Researcher: The target is a putative quinol monooxygenase from Phaeobacter: MQEAIIVTIKPIRETREAIISMLKEMIRKTQDFPGCLTARFLDSQDRKELVIFQVWDSSEALEAYLTWRAERGDFMQINDYIEEEQVFRTYSVLV
The starting binder is a nanobody, numbered sequentially along its chain: QVQLVESGGGLVQPGRSLRLSCAASGYTSSLIIMAWYRQAPGKQRELVASILISGYTKYADSVKGRFTISRDNGKNTVYLQMNSLKPEDTAVYYCNVVLENYWGQGTQVTVSS

Predicted structure:
């Protein structure tokens, strides 16, 4: 069963370009991680919200990826660039 | 925004058991990875156990076979069943939602005769 994850980020205005650059590099690595079917990085129209959208071939693959990121501390390094906590939401893919 | 409330700590004799609970509220995240950490006086905070939303668990070597982490996904409550407690388990135990980087205030566990 394919699994999707949506990560919502509210960047600090003054360092927005820095966090975008950091996340672009991270998402390029995500696209090559085993089981990743797609990984996209999105900006809201008012530029106050960034969204990471990923689809994985299984929940096991997604969880392996997230565990890998957590053990490396990769998402923690962006904490100084965001206004509030990242929001992580998972979904089963229906179509 | 996420609030974590730990409970279940206390003073117990070596060899006894305790069960810790951590209830999460105020979340909009799926809380994919939840964990228990502990910190003894004069030591660094260390991972005790973690549990994924799938139910997959990891344990520190020092607690394997004695501690069991579990979660109720319907309520996003995580538990730590602590059996065969030893004096070296004495610490403040913290609940953590790993990806969101929120921490509870901690609950004291003291194992002493």
């Amino acid at each position: 069963m394919q699994e999707a994850i949506i990560v919502t980020i509210k960047p600090i205005r003054e360092t927005r370009e820095a966090i975008i650059s950091m996340l672009k590099e991270m998402i390029r690595k995500t696209q090559d991680f085993p089981g990743c079917l797609t990984a996209r990085f999105l900006d809201s129209q008012d530029r106050k919200e960034l969204v990471i959208f990923q689809v994985w071939d299984s929940s096991e693959a997604l969880e392996a990826y997230l565990t890998w990121r957590a053990e490396r501390g990769d998402f923690m390094q962006i904490n100084d660039y965001i206004e509030e906590e990242q929001v992580f939401r998972t979904y089963s893919v229906l179509v | 925004q996420v609030q974590l409330v730990e409970s279940g700590g206390g003073l117990v004799q070596p060899g006894r058991s305790l069960r810790l609970s951590c209830a999460a509220s105020g979340y909009t995240s799926s809380l994919i990875i939840m964990a228990w950490y502990r910190q003894a006086p004069g030591k660094q905070r260390e991972l005790v156990a973690s549990i994924l939303i799938s139910g997959y668990t990891k344990y520190a070597d020092s607690v394997k076979g004695r501690f069991t982490i579990s979660r109720d996904n319907g309520k996003n409550t995580v538990y730590l069943q602590m059996n065969s407690l030893k004096p070296e388990d004495t610490a403040v135990y913290y609940c953590n939602v790993v990806l969101e980087n929120y921490w509870g205030q901690g609950t004291q566990v003291t194992v002493s005769s």
Where do they meet?

Modeller: The site spans helical target residues, including Glu63, Leu66, Glu71 and Met76, a strand carrying Phe88 to Thr90, and Glu85 in a loop. The binder's CDR1 lies against the strand and Leu66, CDR2 meets Glu63 and Glu71, and CDR3 reaches Leu66, Met76, Glu85 and Phe88. Every structure and binding verdict here is a prediction from a modelled interface, not a measurement.

Researcher: Does the I33L/S54N mutant gain or lose predicted affinity?

Modeller: It gains a great deal and becomes the current lead. In CDR1, Ile33 packs on target Leu66, whereas Leu33 lies against Glu63. In CDR2, Ser54 hydrogen-bonds to target Glu63, whereas Asn54 bonds to Ser59. Binder Ser50 takes up bonding to Glu63 and binder Tyr56 settles on Ser59, while binder Ser29 and Ser30 lose their bonds to the target's Phe88 backbone. CDR2 seems better seated, though neither substitution can be credited alone.

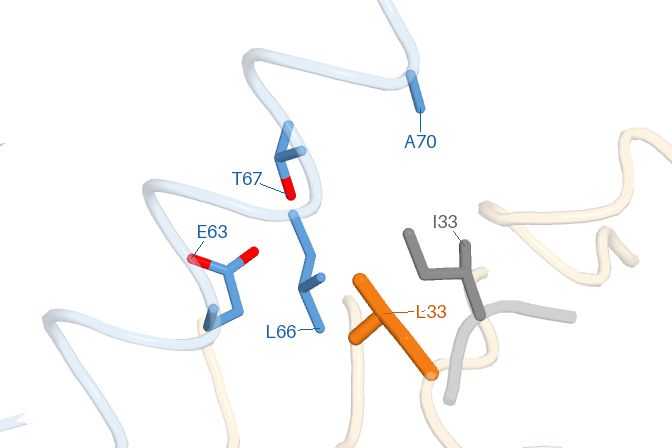
I33L beside target Glu63, Leu66, Thr67 and Ala70, with the old side chain gray, the new one orange and target residues blue. The close-ups each come from a single predicted structure, whose polar contacts are dashed; the text goes by what most predictions agree on, which may be fewer bonds.

Researcher: Is L33T/N101L predicted to be a poorer binder than the current lead?

Modeller: Yes, far poorer, with no reliable pose. In the lead, Leu33 rests on target Glu63, and Asn101 in CDR3 on target Met76. Threonine may be too short at 33, but the loss could equally come from 101.

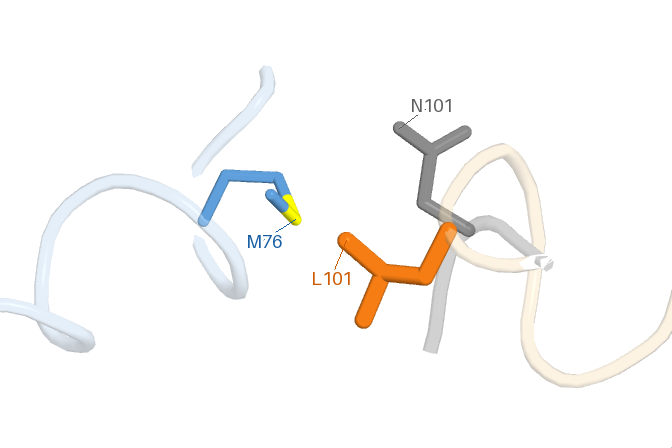
N101L near target Met76, placed on the earlier design's pose.

Researcher: Does predicted binding rise after L33A/L52F?

Modeller: No, it falls, and the binder docks differently. Ala33 keeps no consistent contact. In CDR2, Leu52 packs on target Ser59 and Glu63, but Phe52 meets Thr15, Ala18 and Tyr81 instead. Shrinking one side chain while enlarging the other probably spoils the fit around Glu63.

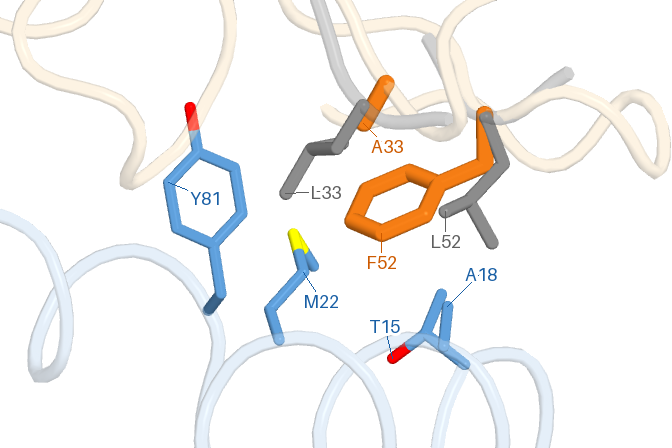
L52F and L33A with target Thr15, Ala18, Met22 and Tyr81, the old binder laid onto the new pose.

Researcher: Would you class S30Q/N54L as affinity-enhancing, affinity-reducing or neutral?

Modeller: Affinity-reducing, by prediction. In CDR1, Ser30 only grazes target Phe88, while Gln30 packs on Arg89. Leu54 rests on target Glu3 but cannot make Asn54's hydrogen bond to Ser59. Trading that bond for a greasy group beside an acid may be the cost.

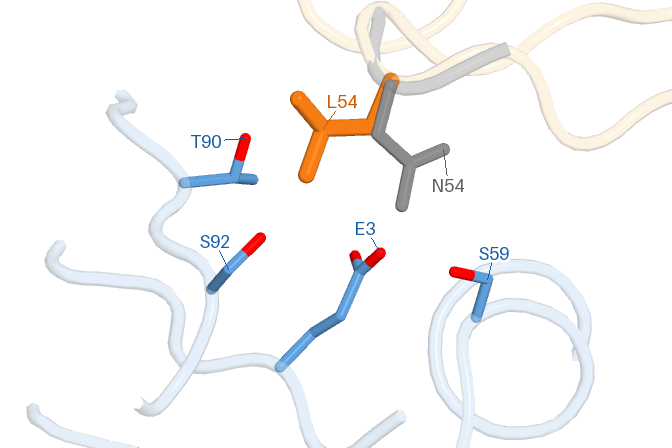
N54L with target Glu3, Ser59, Thr90 and Ser92.

Researcher: True or false: S29E/L99W strengthens predicted binding.

Modeller: False; it gets much weaker, and no convincing complex emerges. The lead's Ser29 skims target residues 86 to 88, while Leu99 in CDR3 sits among target Leu66, Phe75 and Phe88. Tryptophan may overfill that hydrophobic patch, and the new charge at 29 may also hurt.

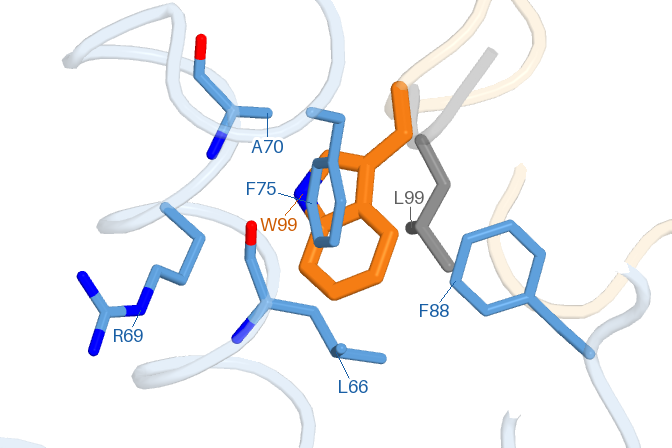
L99W with target Leu66, Arg69, Ala70, Phe75 and Phe88, placed on the earlier design's pose.

Researcher: Which is expected to bind more strongly, Y56R/V98L or the current lead?

Modeller: The lead, by far; the mutant's placement is uncertain. Tyr56 in CDR2 covers target Ser59, Glu60 and Glu63, while Val98 in CDR3 just brushes target Ala70. Arginine might seem suited to those acids, but it gives up the ring's broad packing face. The larger Leu98 could also contribute.

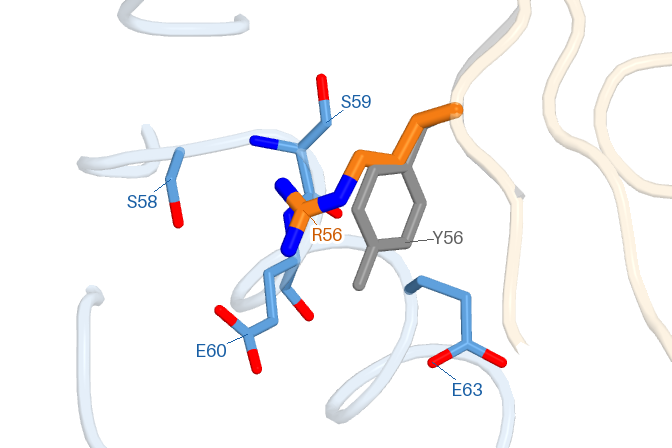
Y56R with target Ser58, Ser59, Glu60 and Glu63, overlaid on the earlier design's pose.

Researcher: Does N54G/Y56Q gain or lose predicted affinity?

Modeller: It loses heavily, without a dependable pose. Glycine removes the amide that bonds to target Ser59, and glutamine replaces the ring lying over that same residue. Together they plausibly undo CDR2's hold on the helix.

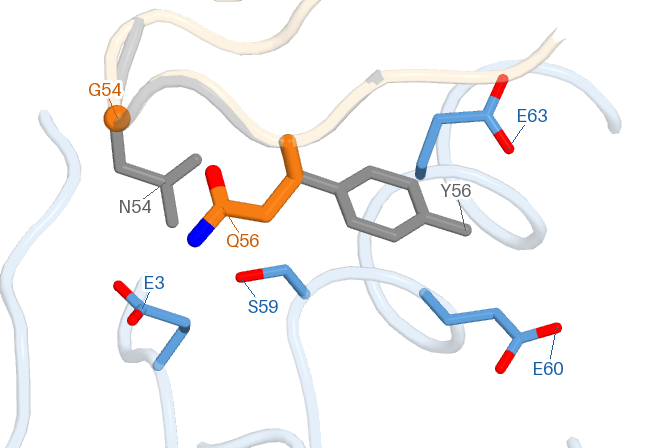
Y56Q and N54G with target Glu3, Ser59, Glu60 and Glu63, placed on the earlier design's pose.

Researcher: Is L33V/Y56F expected to be a poorer binder than the lead?

Modeller: Yes, much poorer, and its docking is unresolved. Phenylalanine keeps the ring but drops the hydroxyl, while valine shortens the side chain that reaches target Glu63. Either reach at 33 or the hydroxyl at 56 could matter, although Tyr56 shows only packing in the lead.

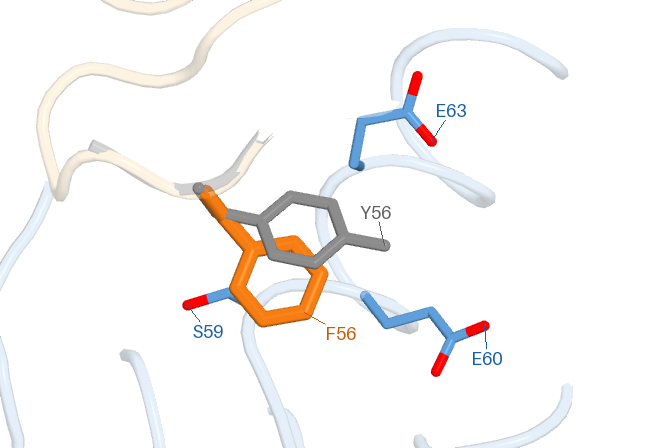
Y56F with target Ser59, Glu60 and Glu63, overlaid on the earlier design's pose.

Researcher: Does predicted binding rise with L33K/Y56D?

Modeller: No, it falls steeply, leaving no trustworthy pose. Lys33 could in principle pair with target Glu63, where Leu33 packs. But Asp56 replaces the ring with a negative charge that would face target Glu60 and Glu63, so repulsion is plausible.

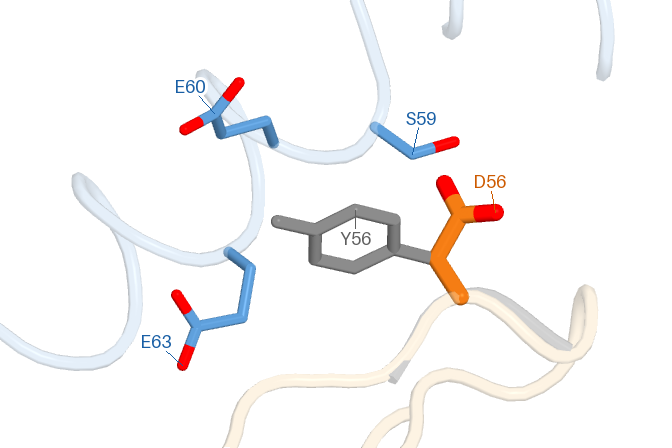
Y56D with target Ser59, Glu60 and Glu63, placed on the earlier design's pose.

Researcher: How would you classify the predicted effect of I32L?

Modeller: About neutral, so the lead stays. In CDR1, Ile32 packs on target Phe88 and Thr90, and Leu32 on Leu66 and Phe88. Binder Ile53 picks up Thr90, while binder Leu99 trades Leu66 for Arg69. The two isomers seem to redistribute similar packing.

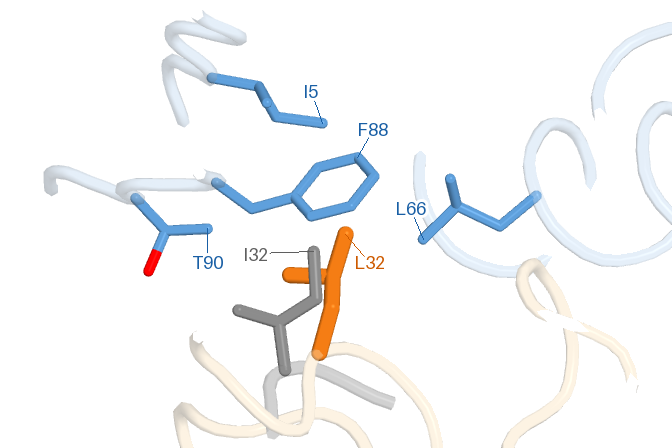
I32L with target Ile5, Leu66, Phe88 and Thr90.

Researcher: True or false: I32L/Y56D improves predicted binding.

Modeller: False; it is far weaker, with no credible pose. Since I32L alone is tolerated, this points to Y56D, presumably through lost ring packing and an acid placed beside the target's glutamates.

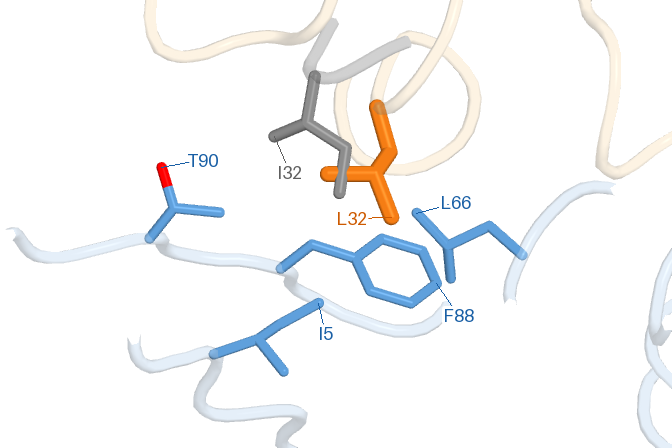
I32L in the double mutant, with target Ile5, Leu66, Phe88 and Thr90.

Researcher: Rank T57A against the current lead.

Modeller: The mutant is predicted to be stronger and becomes the lead. Neither threonine nor alanine at this CDR2 position contacts the target consistently. Elsewhere, binder Ser29 gains a hydrogen bond to the target's Gln86 backbone, and binder Tyr102 loses one to Glu85. The contacts do not explain the gain.

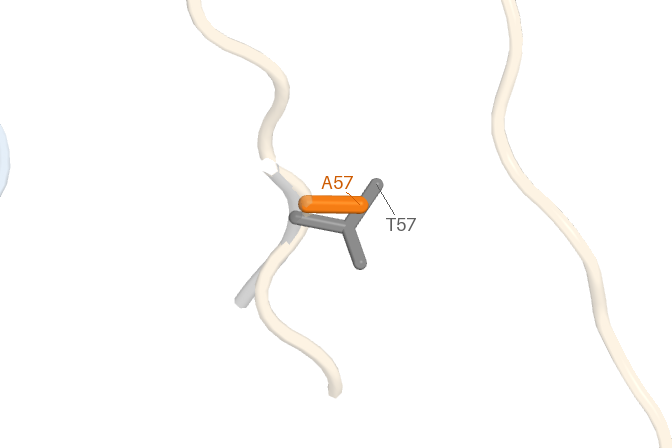
T57A, with no target residue close enough to be drawn.

Researcher: Does S30L/Y56V gain or lose predicted affinity?

Modeller: It loses a lot, and cannot be placed with confidence. Ser30 has only a glancing contact with target Phe88 to give up, but valine is too small to cover what Tyr56 does. The missing ring is the likelier cause, though Leu30 is not cleared.

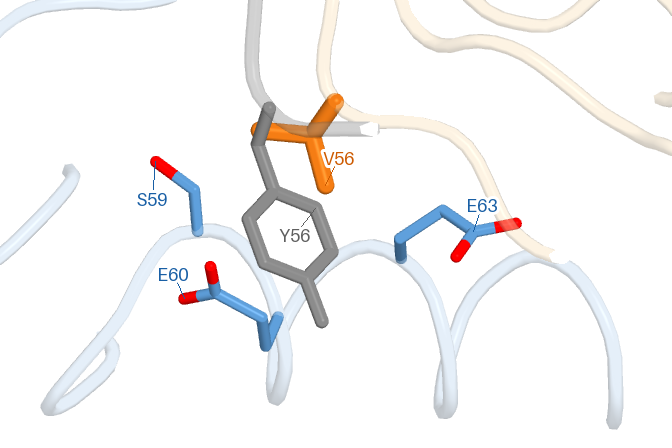
Y56V with target Ser59, Glu60 and Glu63, overlaid on the earlier design's pose.

Researcher: Is L33M/L99V predicted to bind more poorly than the lead?

Modeller: No, it binds better in the model and is the new lead. Leu33 by now only brushes target Glu63, Leu66 and Thr67, whereas Met33 packs on Glu63 and Leu66. Val99 keeps Leu99's contacts with target Phe75 and Phe88 and adds Leu66. Binder Tyr102 regains Glu85, while binder Ser29 lets go of Gln86 and Val87. A flexible methionine and compact valine may fit around Leu66 better together.

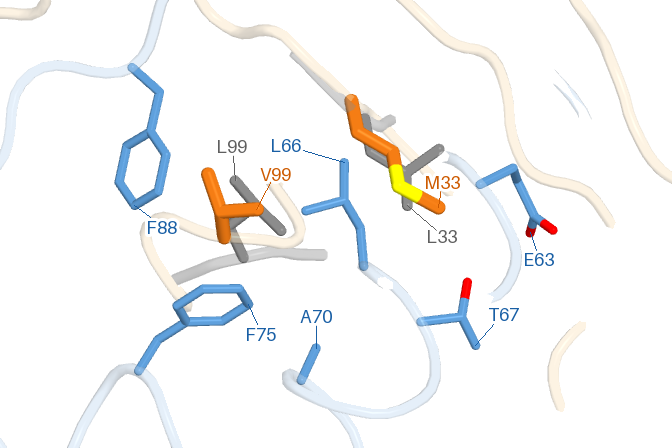
L99V and L33M with target Glu63, Leu66, Thr67, Ala70, Phe75 and Phe88.

Researcher: Does predicted binding rise after S29G/L52I?

Modeller: No, it drops sharply. Gly29 loses serine's light touch on target Val87 and Phe88. Ile52 keeps target Leu62 and Glu63 but misses Ser59, which Leu52 reaches. Binder Tyr27 gains contacts with Glu85 and Gln86, binder Ile32 moves from Thr90 to Ile5, and binder Tyr102 stops packing on Glu85. A looser CDR1 or altered branching at 52 may be responsible, but the contacts hardly explain so large a fall.

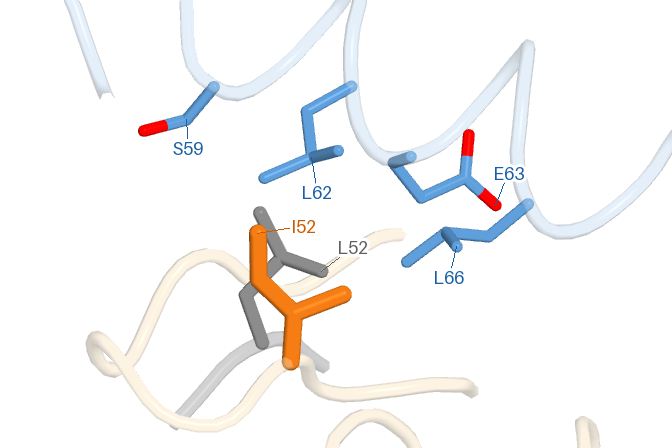
L52I with target Ser59, Leu62, Glu63 and Leu66.

Researcher: Is S50H/I53N enhancing, reducing or neutral?

Modeller: It reduces predicted affinity, despite new hydrogen bonds from CDR2. His50 keeps Ser50's bond to target Glu63 and also bonds to and packs on Thr67. Asn53 bonds to target Thr90, which Ile53 merely grazes. Binder Ile32 gains Leu66, but binder Met33 loses its packing on Glu63, as does binder Tyr102 on Glu85. The new bonds may not repay that lost packing and the cost of shedding water.

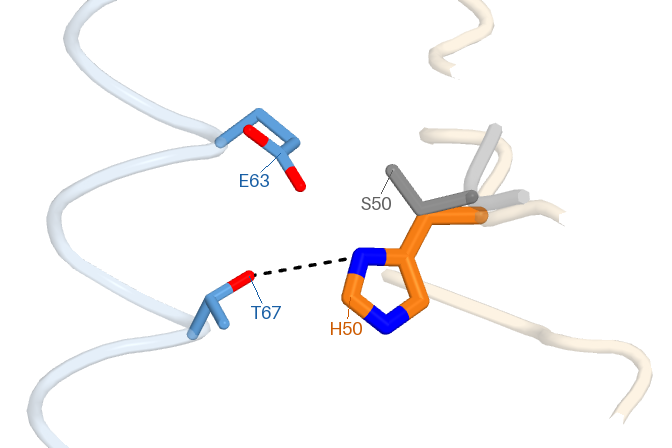
S50H with target Glu63 and Thr67.

Researcher: Which design comes out best?

Modeller: The one carrying I33M/S54N/T57A/L99V relative to the start. It has a confidently modelled interface and far better predicted binding: QVQLVESGGGLVQPGRSLRLSCAASGYTSSLIMMAWYRQAPGKQRELVASILINGYAKYADSVKGRFTISRDNGKNTVYLQMNSLKPEDTAVYYCNVVVENYWGQGTQVTVSS

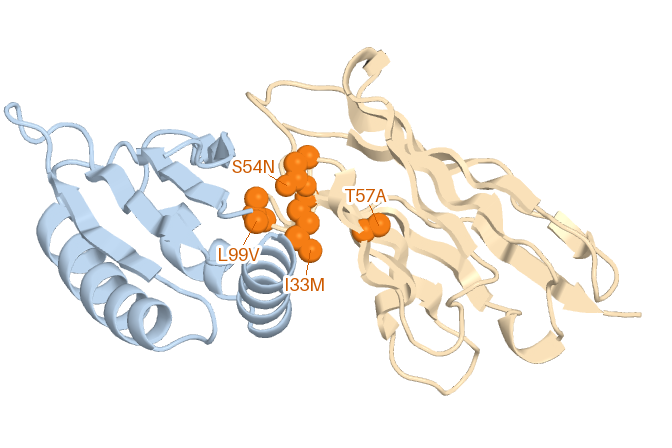
The whole final complex, with the target pale blue, the binder pale orange and side chains that differ from the start as orange spheres.

Researcher: So what does this target want from a binder?

Modeller: The predictions favor a close fit around target Ser59 to Glu63. On the binder, that means Leu52 and the Tyr56 ring for packing, a small hydrogen-bonding Ser50 and a Lys58 salt bridge at Glu63, and an Asn54 amide bonding to Ser59 and Glu3.

Around target Leu66, Phe75 and Phe88 they favor aliphatic side chains: methionine or leucine at binder position 33, valine or leucine at 99, and isoleucine or leucine at 32. At the edges, binder Tyr37 and Tyr102 bond to target Glu71 and Glu85, and binder Asn101 rests on Met76. Alanine is preferred to threonine at 57, for unclear reasons.

They argue against replacing Tyr56, especially with an acid, and against short side chains at 33, bulky aromatics at 52 or 99, and extra hydrogen bonds bought with packing. Most of these warnings come from paired substitutions, so the blame on any one position remains an inference.